A surface crowded with arginines poses a particular chemical problem: the side chains are long, flexible, charged and well hydrated, so a binder has to repay the cost of ordering them and displacing their water. The target here is such a surface, on an endonuclease VII domain-containing protein from Micromonosporaceae, and the binder is an 81-residue miniprotein. Every structure and binding outcome below is a computer prediction, not a measurement.

Target sequence, possibly one domain of the protein: MDSSSAVKICMTCKKSKGLSSFGRDRHQPDGKDRRCRDCARRQRRPYDPVREAARKYGISVARYNEALAEQNGACAICRRPPARGVLVVDHCHESGLFRGLICGTHNIGIGLLGDSLTTLLKARRYLEGGGREE

Starting binder: MSEYSEEELEEIAAELREDIRDYLEDYGLDEQAESVEVYPAERNGRPAVAVDVGGVWYYPPPNVDIDDSDDVANFILFKLQ

Predicted structure:
């Protein structure tokens, strides 16, 4: 049977549609999704930035959420919730151990200062000098 | 052994292109959506895809399932934040 001329009934909208209206699903006997593409689009999994952050940084979502709760939803440095997106997973570069969740801005800032306590303390000392009157 | 034929990987790439564009539009990234192209690729001898968004290339790692448009689109959206 020519698959381009065959039809399939969408299990969601119950409409009969040509096979081209159905996406791939290798687990189905005919290799096609039981839902038409329109219904599949409406049922798509929404964007989950926490899952992506956990995946990127190699920790479980459960571990991420545990850390987030310990920090009251806020960056471990500035103590503010993220303005958008989710907090970044931070690791100690020397040990590789999880350190905490921080906002992207402060993550970049620590990295630009070499992830170095010595440099950070020198930066603090510099800032304590304040501005100059001109 | 490759898990996908060349033809299957081309079909996956074509479907990902359309689904990623739809996702980006749903999240207000219409201009970036118009620029999406997806190509078959290989990573460490395993089938993969390469995603071009506005001339910037993204290579979903093996823990992103290329047969799952939601999974690939979530990866791309996260990268574009």
């Amino acid at each position: 049977m020519d698959s381009s001329s065959a039809v399939k009934i969408c299990m969601t909208c119950k409409k009969s549609k040509g096979l081209s209206s159905f996406g791939r699903d290798r687990h189905q006997p005919d290799g096609k999704d039981r839902r038409c593409r329109d219904c599949a689009r409406r049922q798509r999994r929404p964007y989950d930035p926490v899952r992506e952050a956990a995946r990127k940084y190699g920790i479980s979502v459960a571990r991420y959420n545990e850390a987030l709760a310990e920090q009251n939803g806020a960056c471990a440095i500035c103590r503010r919730p993220p303005a958008r997106g989710v907090l970044v997973v931070d690791h100690c570069h020397e040990s590789g151990l999880f350190r905490g969740l921080i906002c992207g801005t402060h993550n970049i800032g620590i990295g630009l200062l070499g992830d170095s306590l010595t440099t950070l303390l020198k930066a603090r000392r510099y800032l304590e000098g304040g501005g100059r009157e001109e | 052994m490759s898990e996908y034929s060349e033809e299957e990987l081309e079909e996956i790439a074509a479907e990902l292109r359309e689904d990623i564009r739809d996702y980006l539009e749903d999240y207000g990234l219409d201009e970036q959506a118009e620029s999406v192209e997806v190509y078959p690729a290989e990573r460490n001898g395993r089938p993969a895809v390469a995603v071009d968004v506005g001339g910037v290339w993204y290579y979903p790692p093996p823990n992103v399932d290329i047969d799952d448009s939601d999974d690939v689109a979530n990866f791309i959206l996260f990268k574009l934040q």

In the starting model, the binder's N-terminus and first helix run along target Arg24, Arg26, Arg37, Arg41 and Arg44. Its C-terminal helix and the preceding loop cover the target from Arg44 to Lys56. Mutations are always in the binder, and each mutant is compared with the parent sequence, the best design up to that point.

Asp22Glu/Asp26Glu/Lys79Glu is predicted to bind better than the starting binder and becomes the parent sequence. In the C-terminal helix, Lys79 sits near the like charge of target Lys56, and glutamate turns that repulsion into a salt bridge. In the first helix, Glu22 keeps the bridges to target Arg41 and Arg44, while Glu26 loses its bridge to Arg41. The charge reversal is the likeliest source of the gain, though it is not tested alone.

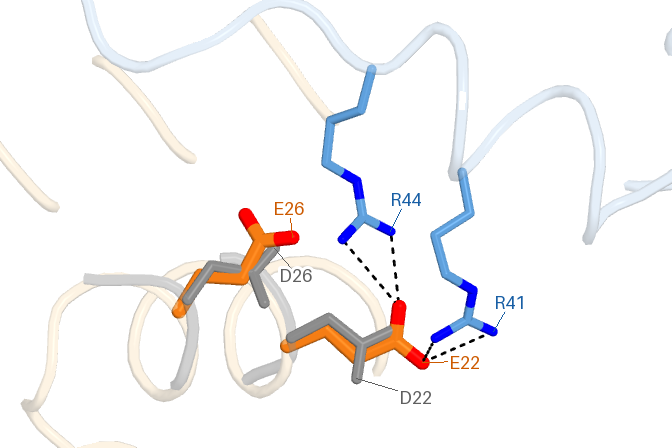
Asp22Glu and Asp26Glu beside target Arg41 and Arg44, with old side chains gray, new ones orange and target residues blue. These views use one predicted model apiece and draw its polar contacts as dashes; some don't hold up in repeat predictions, and the text doesn't count them.

Tyr23Asp/Tyr27Met/Asp70Gln is predicted to bind worse. Asp23 trades tyrosine's packing and backbone hydrogen bond for salt bridges to target Arg41 and Arg44. Met27 gives up both the packing and the hydrogen bond with target Tyr47. Gln70 still hydrogen-bonds to the backbone of target Arg45 but no longer packs against that residue. The losses around Arg45 and Tyr47 may outweigh the new charge pairs.

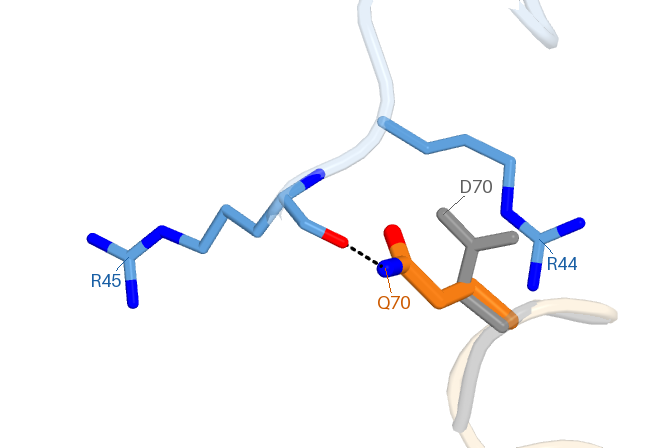
Asp70Gln with target Arg44 and Arg45.

For Glu26Met/Asn74Gly/Phe78Trp, predicted binding is also worse. Met26, like the glutamate, only grazes target Arg44. In the C-terminal helix, Asn74 lies against target Tyr47 and Glu52 and hydrogen-bonds to the Asp48 backbone; glycine keeps almost none of this and tends to destabilize helices. Trp78 retains most of phenylalanine's contacts but loses target Tyr47, so a looser fit around that ring is a plausible cause.

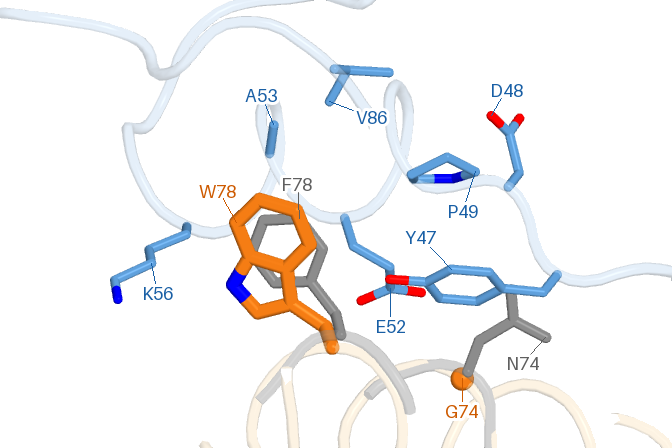
Phe78Trp and Asn74Gly among target Tyr47, Asp48, Pro49, Glu52, Ala53 and Lys56.

Ser2Pro/Glu7Ala/Glu22Asp is predicted to bind about as well as the parent sequence, which stays in place. Pro2 drops a hydrogen bond to target Arg26, and position 7 has no lasting contact either way. The shorter Asp22 bridges target Arg41 but not Arg44. These lost contacts appear to be worth little.

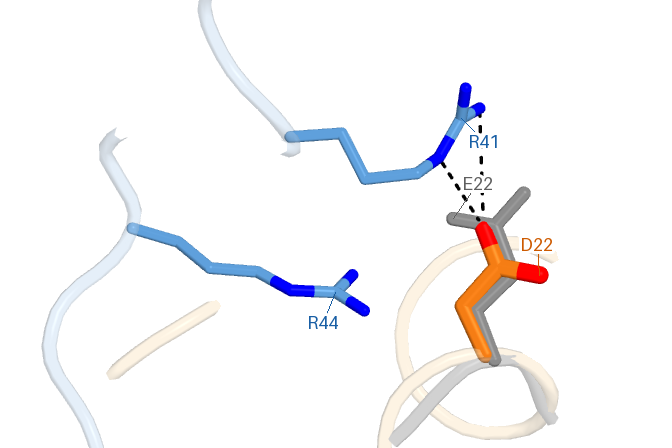
Glu22Asp near target Arg41 and Arg44.

With Asp19Trp/Tyr23Asp/Ala41Val, the binder is predicted to bind better, and all three mutations are carried forward. Trp19 exchanges a salt bridge to target Arg44 for packing against Ala40 and Arg41; an indole suits both a methyl group and the long flank of an arginine. One helical turn along, Asp23 replaces tyrosine's packing and backbone hydrogen bond with bridges to target Arg41 and Arg44, while still lying against Arg44. Binder Val41, in a strand, makes no stable target contact. Binder Glu26 also regains target Arg41, and Asn74 gains a hydrogen bond to target Arg44. Since Tyr23Asp appeared earlier in a weaker mutant, its value may depend on the mutations that accompany it.

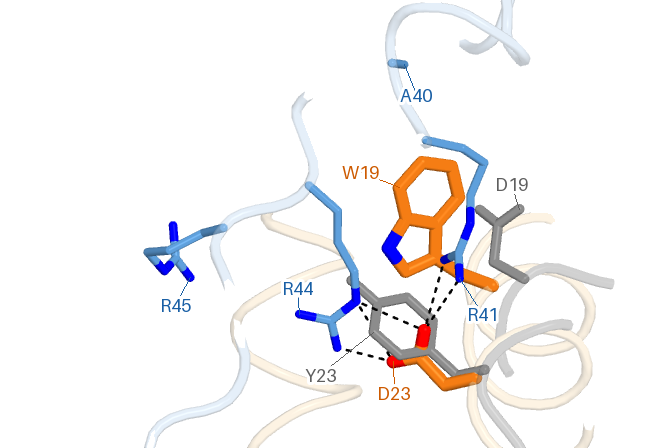
Tyr23Asp and Asp19Trp with target Ala40, Arg41, Arg44 and Arg45.

Glu11Asp/Glu15Gln/Glu26Arg, all in the first helix, is predicted to bind far worse. Asp11 loses the bridge to target Arg24, perhaps because it is too short. Gln15 reduces a salt bridge with target Arg37 to a hydrogen bond. The binder's new Arg26 abandons target Arg41 and puts a positive charge near target Arg44. All three erode the charge match, which probably explains the size of the drop.

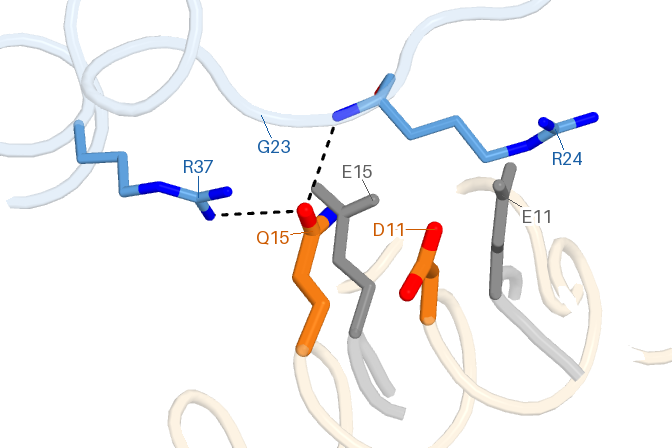
Glu15Gln and Glu11Asp facing target Gly23, Arg24 and Arg37.

Glu7Ser/Pro62Ala/Phe75Trp leaves predicted binding essentially unchanged and is not kept. Positions 7 and 62 make no persistent target contact, and either ring at position 75 only brushes target Glu52 and Arg55.

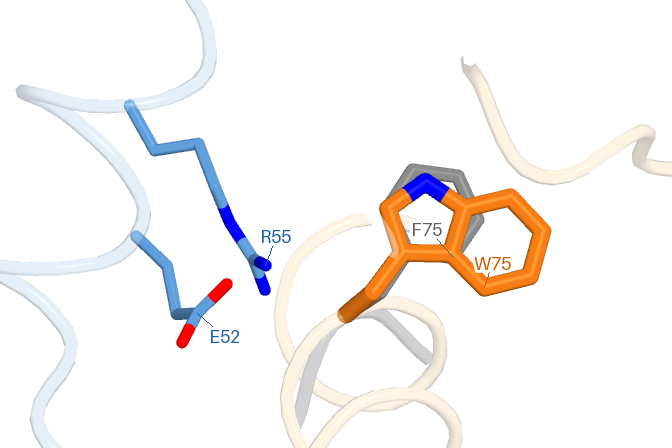
Phe75Trp next to target Glu52 and Arg55.

Glu11Gln/Ile12Gln/Leu77Phe is predicted to bind much worse, and the model cannot place it reliably on the target. In the parent sequence, Glu11 pairs with target Arg24 while Ile12 rests against it, and Leu77 lies on target Tyr47. Removing charge and hydrophobic support at one end while adding bulk at the other could unsettle both, but the new contacts are unknown.

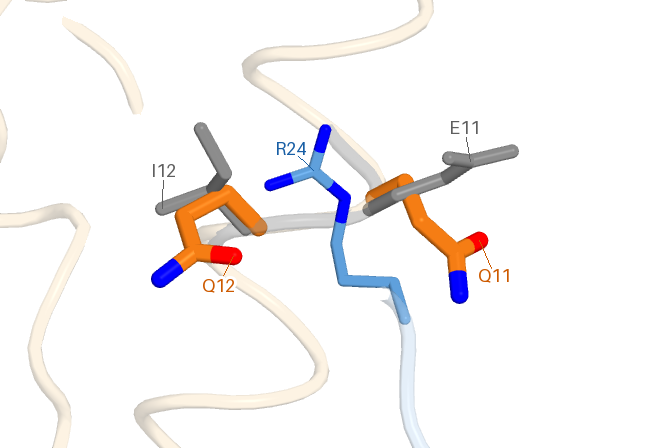
Ile12Gln and Glu11Gln near target Arg24, with the mutant overlaid on the parent's pose.

Predicted binding for Asn63Gln/Asp68Asn/Phe78Trp is far worse, and the binder shifts on the target. In the loop, Gln63 keeps the hydrogen bond to target Arg55 and takes up target Glu52, Ala53 and Lys56, which Phe78 used to cover. Trp78 now contacts only target Tyr47 and Pro49. Neutral Asn68 loses the salt bridge to target Arg45. The lost charge and the larger ring may both help displace the binder.

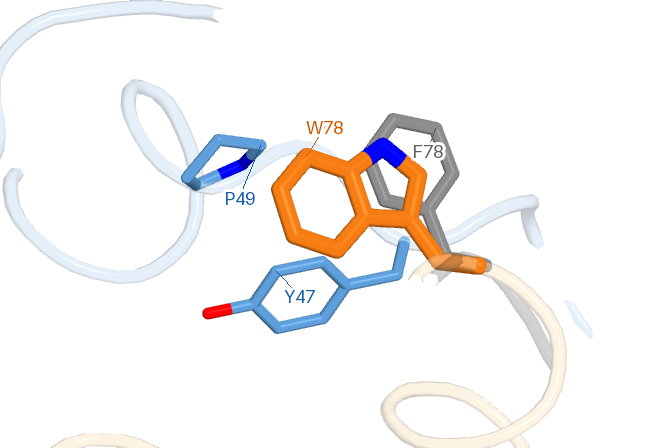
Phe78Trp with target Tyr47 and Pro49, the parent overlaid on the mutant's pose.

Tyr4Asp/Asn74Lys/Phe78Tyr is likewise predicted to bind much worse, in a shifted pose. Near the N-terminus, Asp4 loses tyrosine's packing on target Arg26 and forms no salt bridge in return. Lys74 does pair with target Glu52, but forfeits the hydrogen bond to Arg44. Tyr78, like tryptophan in the previous mutant, contacts target Tyr47 and Pro49 and leaves Glu52, Ala53 and Lys56, suggesting little room for more than phenylalanine.

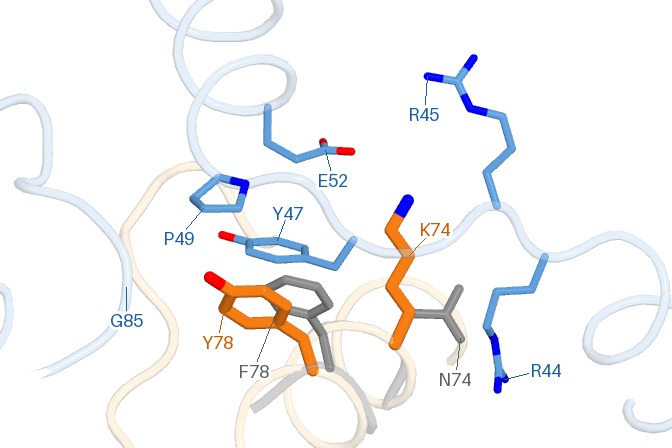
Phe78Tyr and Asn74Lys among target Arg44, Tyr47, Pro49 and Glu52, the parent overlaid on the mutant's pose.

Tyr27Gly/Asn74Glu/Phe75Met is predicted to bind far worse, with no dependable pose. Tyr27 and Phe75 have only marginal target contacts in the parent sequence, though they may support the fold. Asn74 hydrogen-bonds to target Arg44 and lies against Tyr47 and Glu52, so a glutamate there would plausibly be repelled by Glu52.

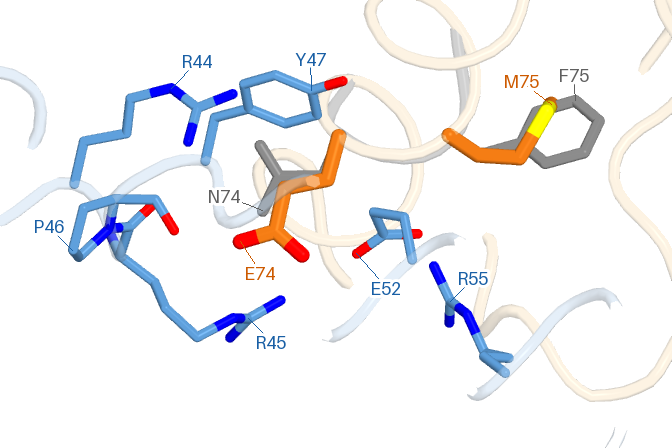
Asn74Glu and Phe75Met near target Arg44, Tyr47, Glu52 and Arg55, with the mutant overlaid on the parent's pose.

The Tyr4Glu/Glu26Gln/Asp68Trp mutant is predicted to bind much worse, and it settles in a different position. Glu4, like aspartate before it, fails to hold target Arg26. Gln26 touches target Arg41 without a salt bridge, and Trp68 leaves target Arg45 for Asp25 and Asp33. Both mutants that remove the charge of Asp68 shift, hinting that its bridge helps set the binder's orientation.

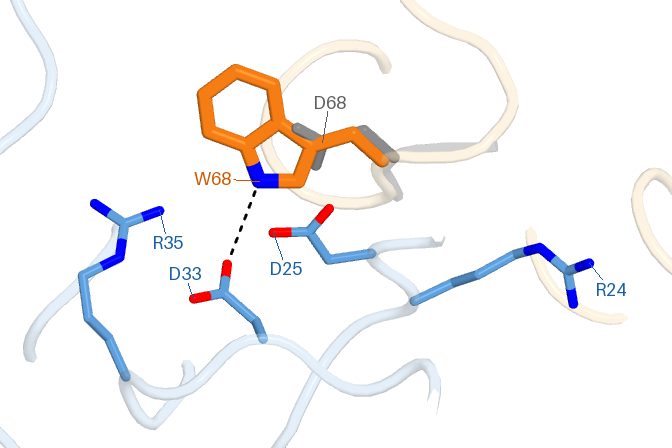
Asp68Trp among target Arg24, Asp25, Asp33 and Arg35, the parent overlaid on the mutant's pose.

Glu7Ser/Trp57Ser/Phe75Trp is predicted to bind much as the parent sequence does, and is not adopted. Ser7 and the strand position 57 have no regular target contact before or after, and Trp75 again just skims target Glu52 and Arg55. This says little about whether the fold tolerates losing Trp57.

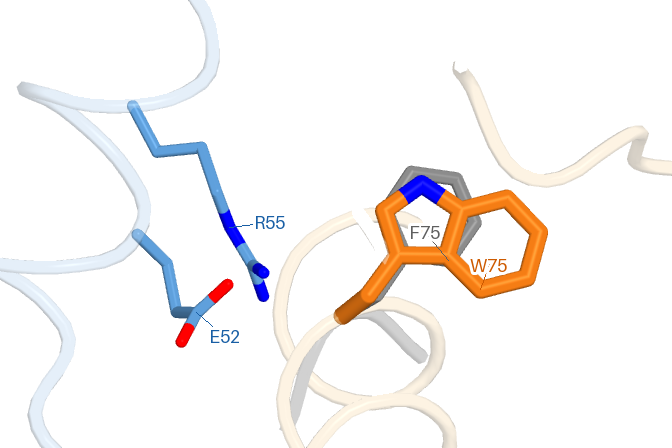
Phe75Trp alongside target Glu52 and Arg55.

Val64Trp/Asp70Tyr/Asp71Tyr gives far worse predicted binding, and its placement is uncertain. Val64, in the loop, hardly reaches target Arg55, but the two aspartates are closely engaged. Asp70 packs against target Arg44 and Arg45 and hydrogen-bonds to the Arg45 backbone, while Asp71 bridges Arg45 and Arg55. Large rings probably crowd this spot as well as removing its charge.

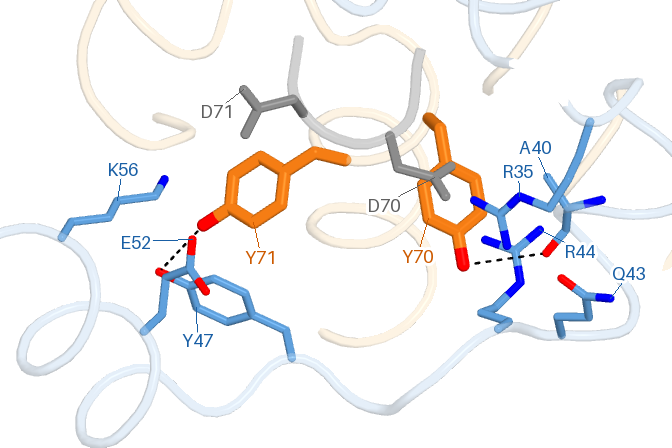
Asp70Tyr and Asp71Tyr near target Arg44, Tyr47, Glu52 and Lys56.

Ala48Ser/Asn74Gln/Leu77Ile is predicted to bind far worse, again without a trustworthy pose. Binder position 48 lies in a strand with no lasting target contact, whereas Asn74 and Leu77 both sit against target Tyr47. One extra methylene and a moved branch point are small changes, so the fit here may be exacting, although the parent's contacts cannot show which mutation matters.

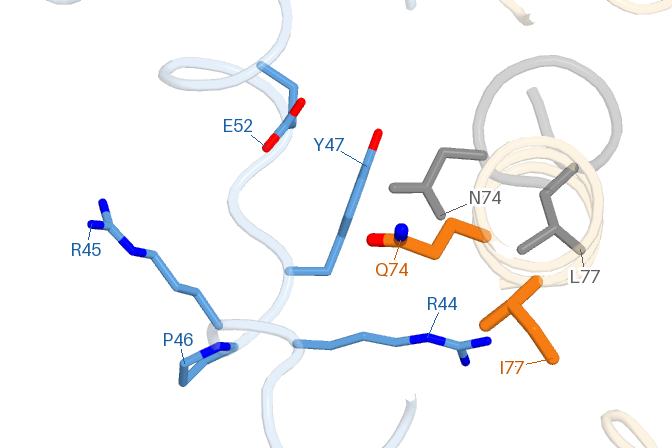
Asn74Gln and Leu77Ile near target Arg44, Tyr47 and Glu52.

Ile12Val/Glu22Ile/Asp67Tyr is predicted to bind worse. Val12 moves from target Arg24 to Arg26, and Tyr67 also packs on Arg26, giving up aspartate's bridge to Arg24. Ile22 loses the bridge to target Arg41 and scarcely contacts it. Binder Glu8 and Glu11 release target Arg24 too, so the added packing apparently cannot make up for the lost charge pairs.

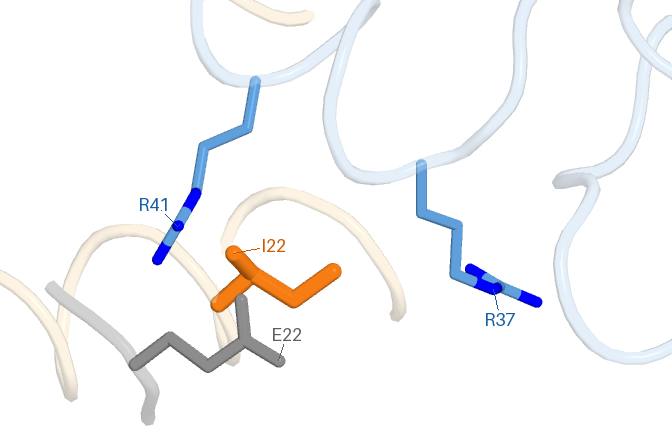
Glu22Ile beside target Arg37 and Arg41.

The best design overall is therefore Asp19Trp/Asp22Glu/Tyr23Asp/Asp26Glu/Ala41Val/Lys79Glu. It is predicted to bind better than the starting binder, with a confidently modelled interface.

Final binder: MSEYSEEELEEIAAELREWIREDLEEYGLDEQAESVEVYPVERNGRPAVAVDVGGVWYYPPPNVDIDDSDDVANFILFELQ

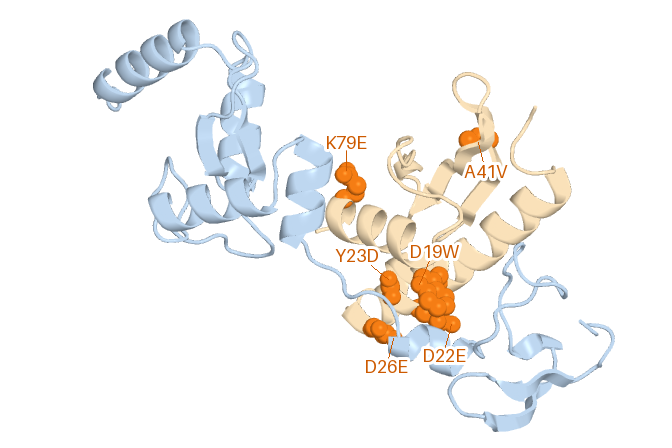
The final complex, with the target pale blue, the binder pale orange and side chains that differ from the start as orange spheres.

The predictions favor a binder that meets this target's positive charges with well-placed carboxylates, although every mutant changes several residues and single-position preferences remain inferences. Binder Glu8, Glu11 and Asp67 surround target Arg24, and Glu15 pairs with Arg37. Acids at binder positions 22, 23 and 26 serve target Arg41, with Asp23 also reaching Arg44. Binder Asp68, Asp70 and Asp71 hold the target's Arg45 and Arg55 region, and Glu79 answers target Lys56.

Between these charges, the predictions favor close packing: Tyr4 on target Arg26, Ile12 on target Arg24 and Trp19 on target Ala40 and Arg41. Around target Tyr47 and Glu52 they favor a small neutral amide at binder position 74, leucine at 77 and phenylalanine at 78, since every mutant altering one of these is predicted to bind worse. Binder positions 2, 7, 57 and 62 look permissive, and 75 accepts a larger ring. The changes to avoid are positive residues facing the target's arginines or Lys56, neutral or bulky replacements for the bridging acids, and even modest reshaping of binder positions 74, 77 and 78.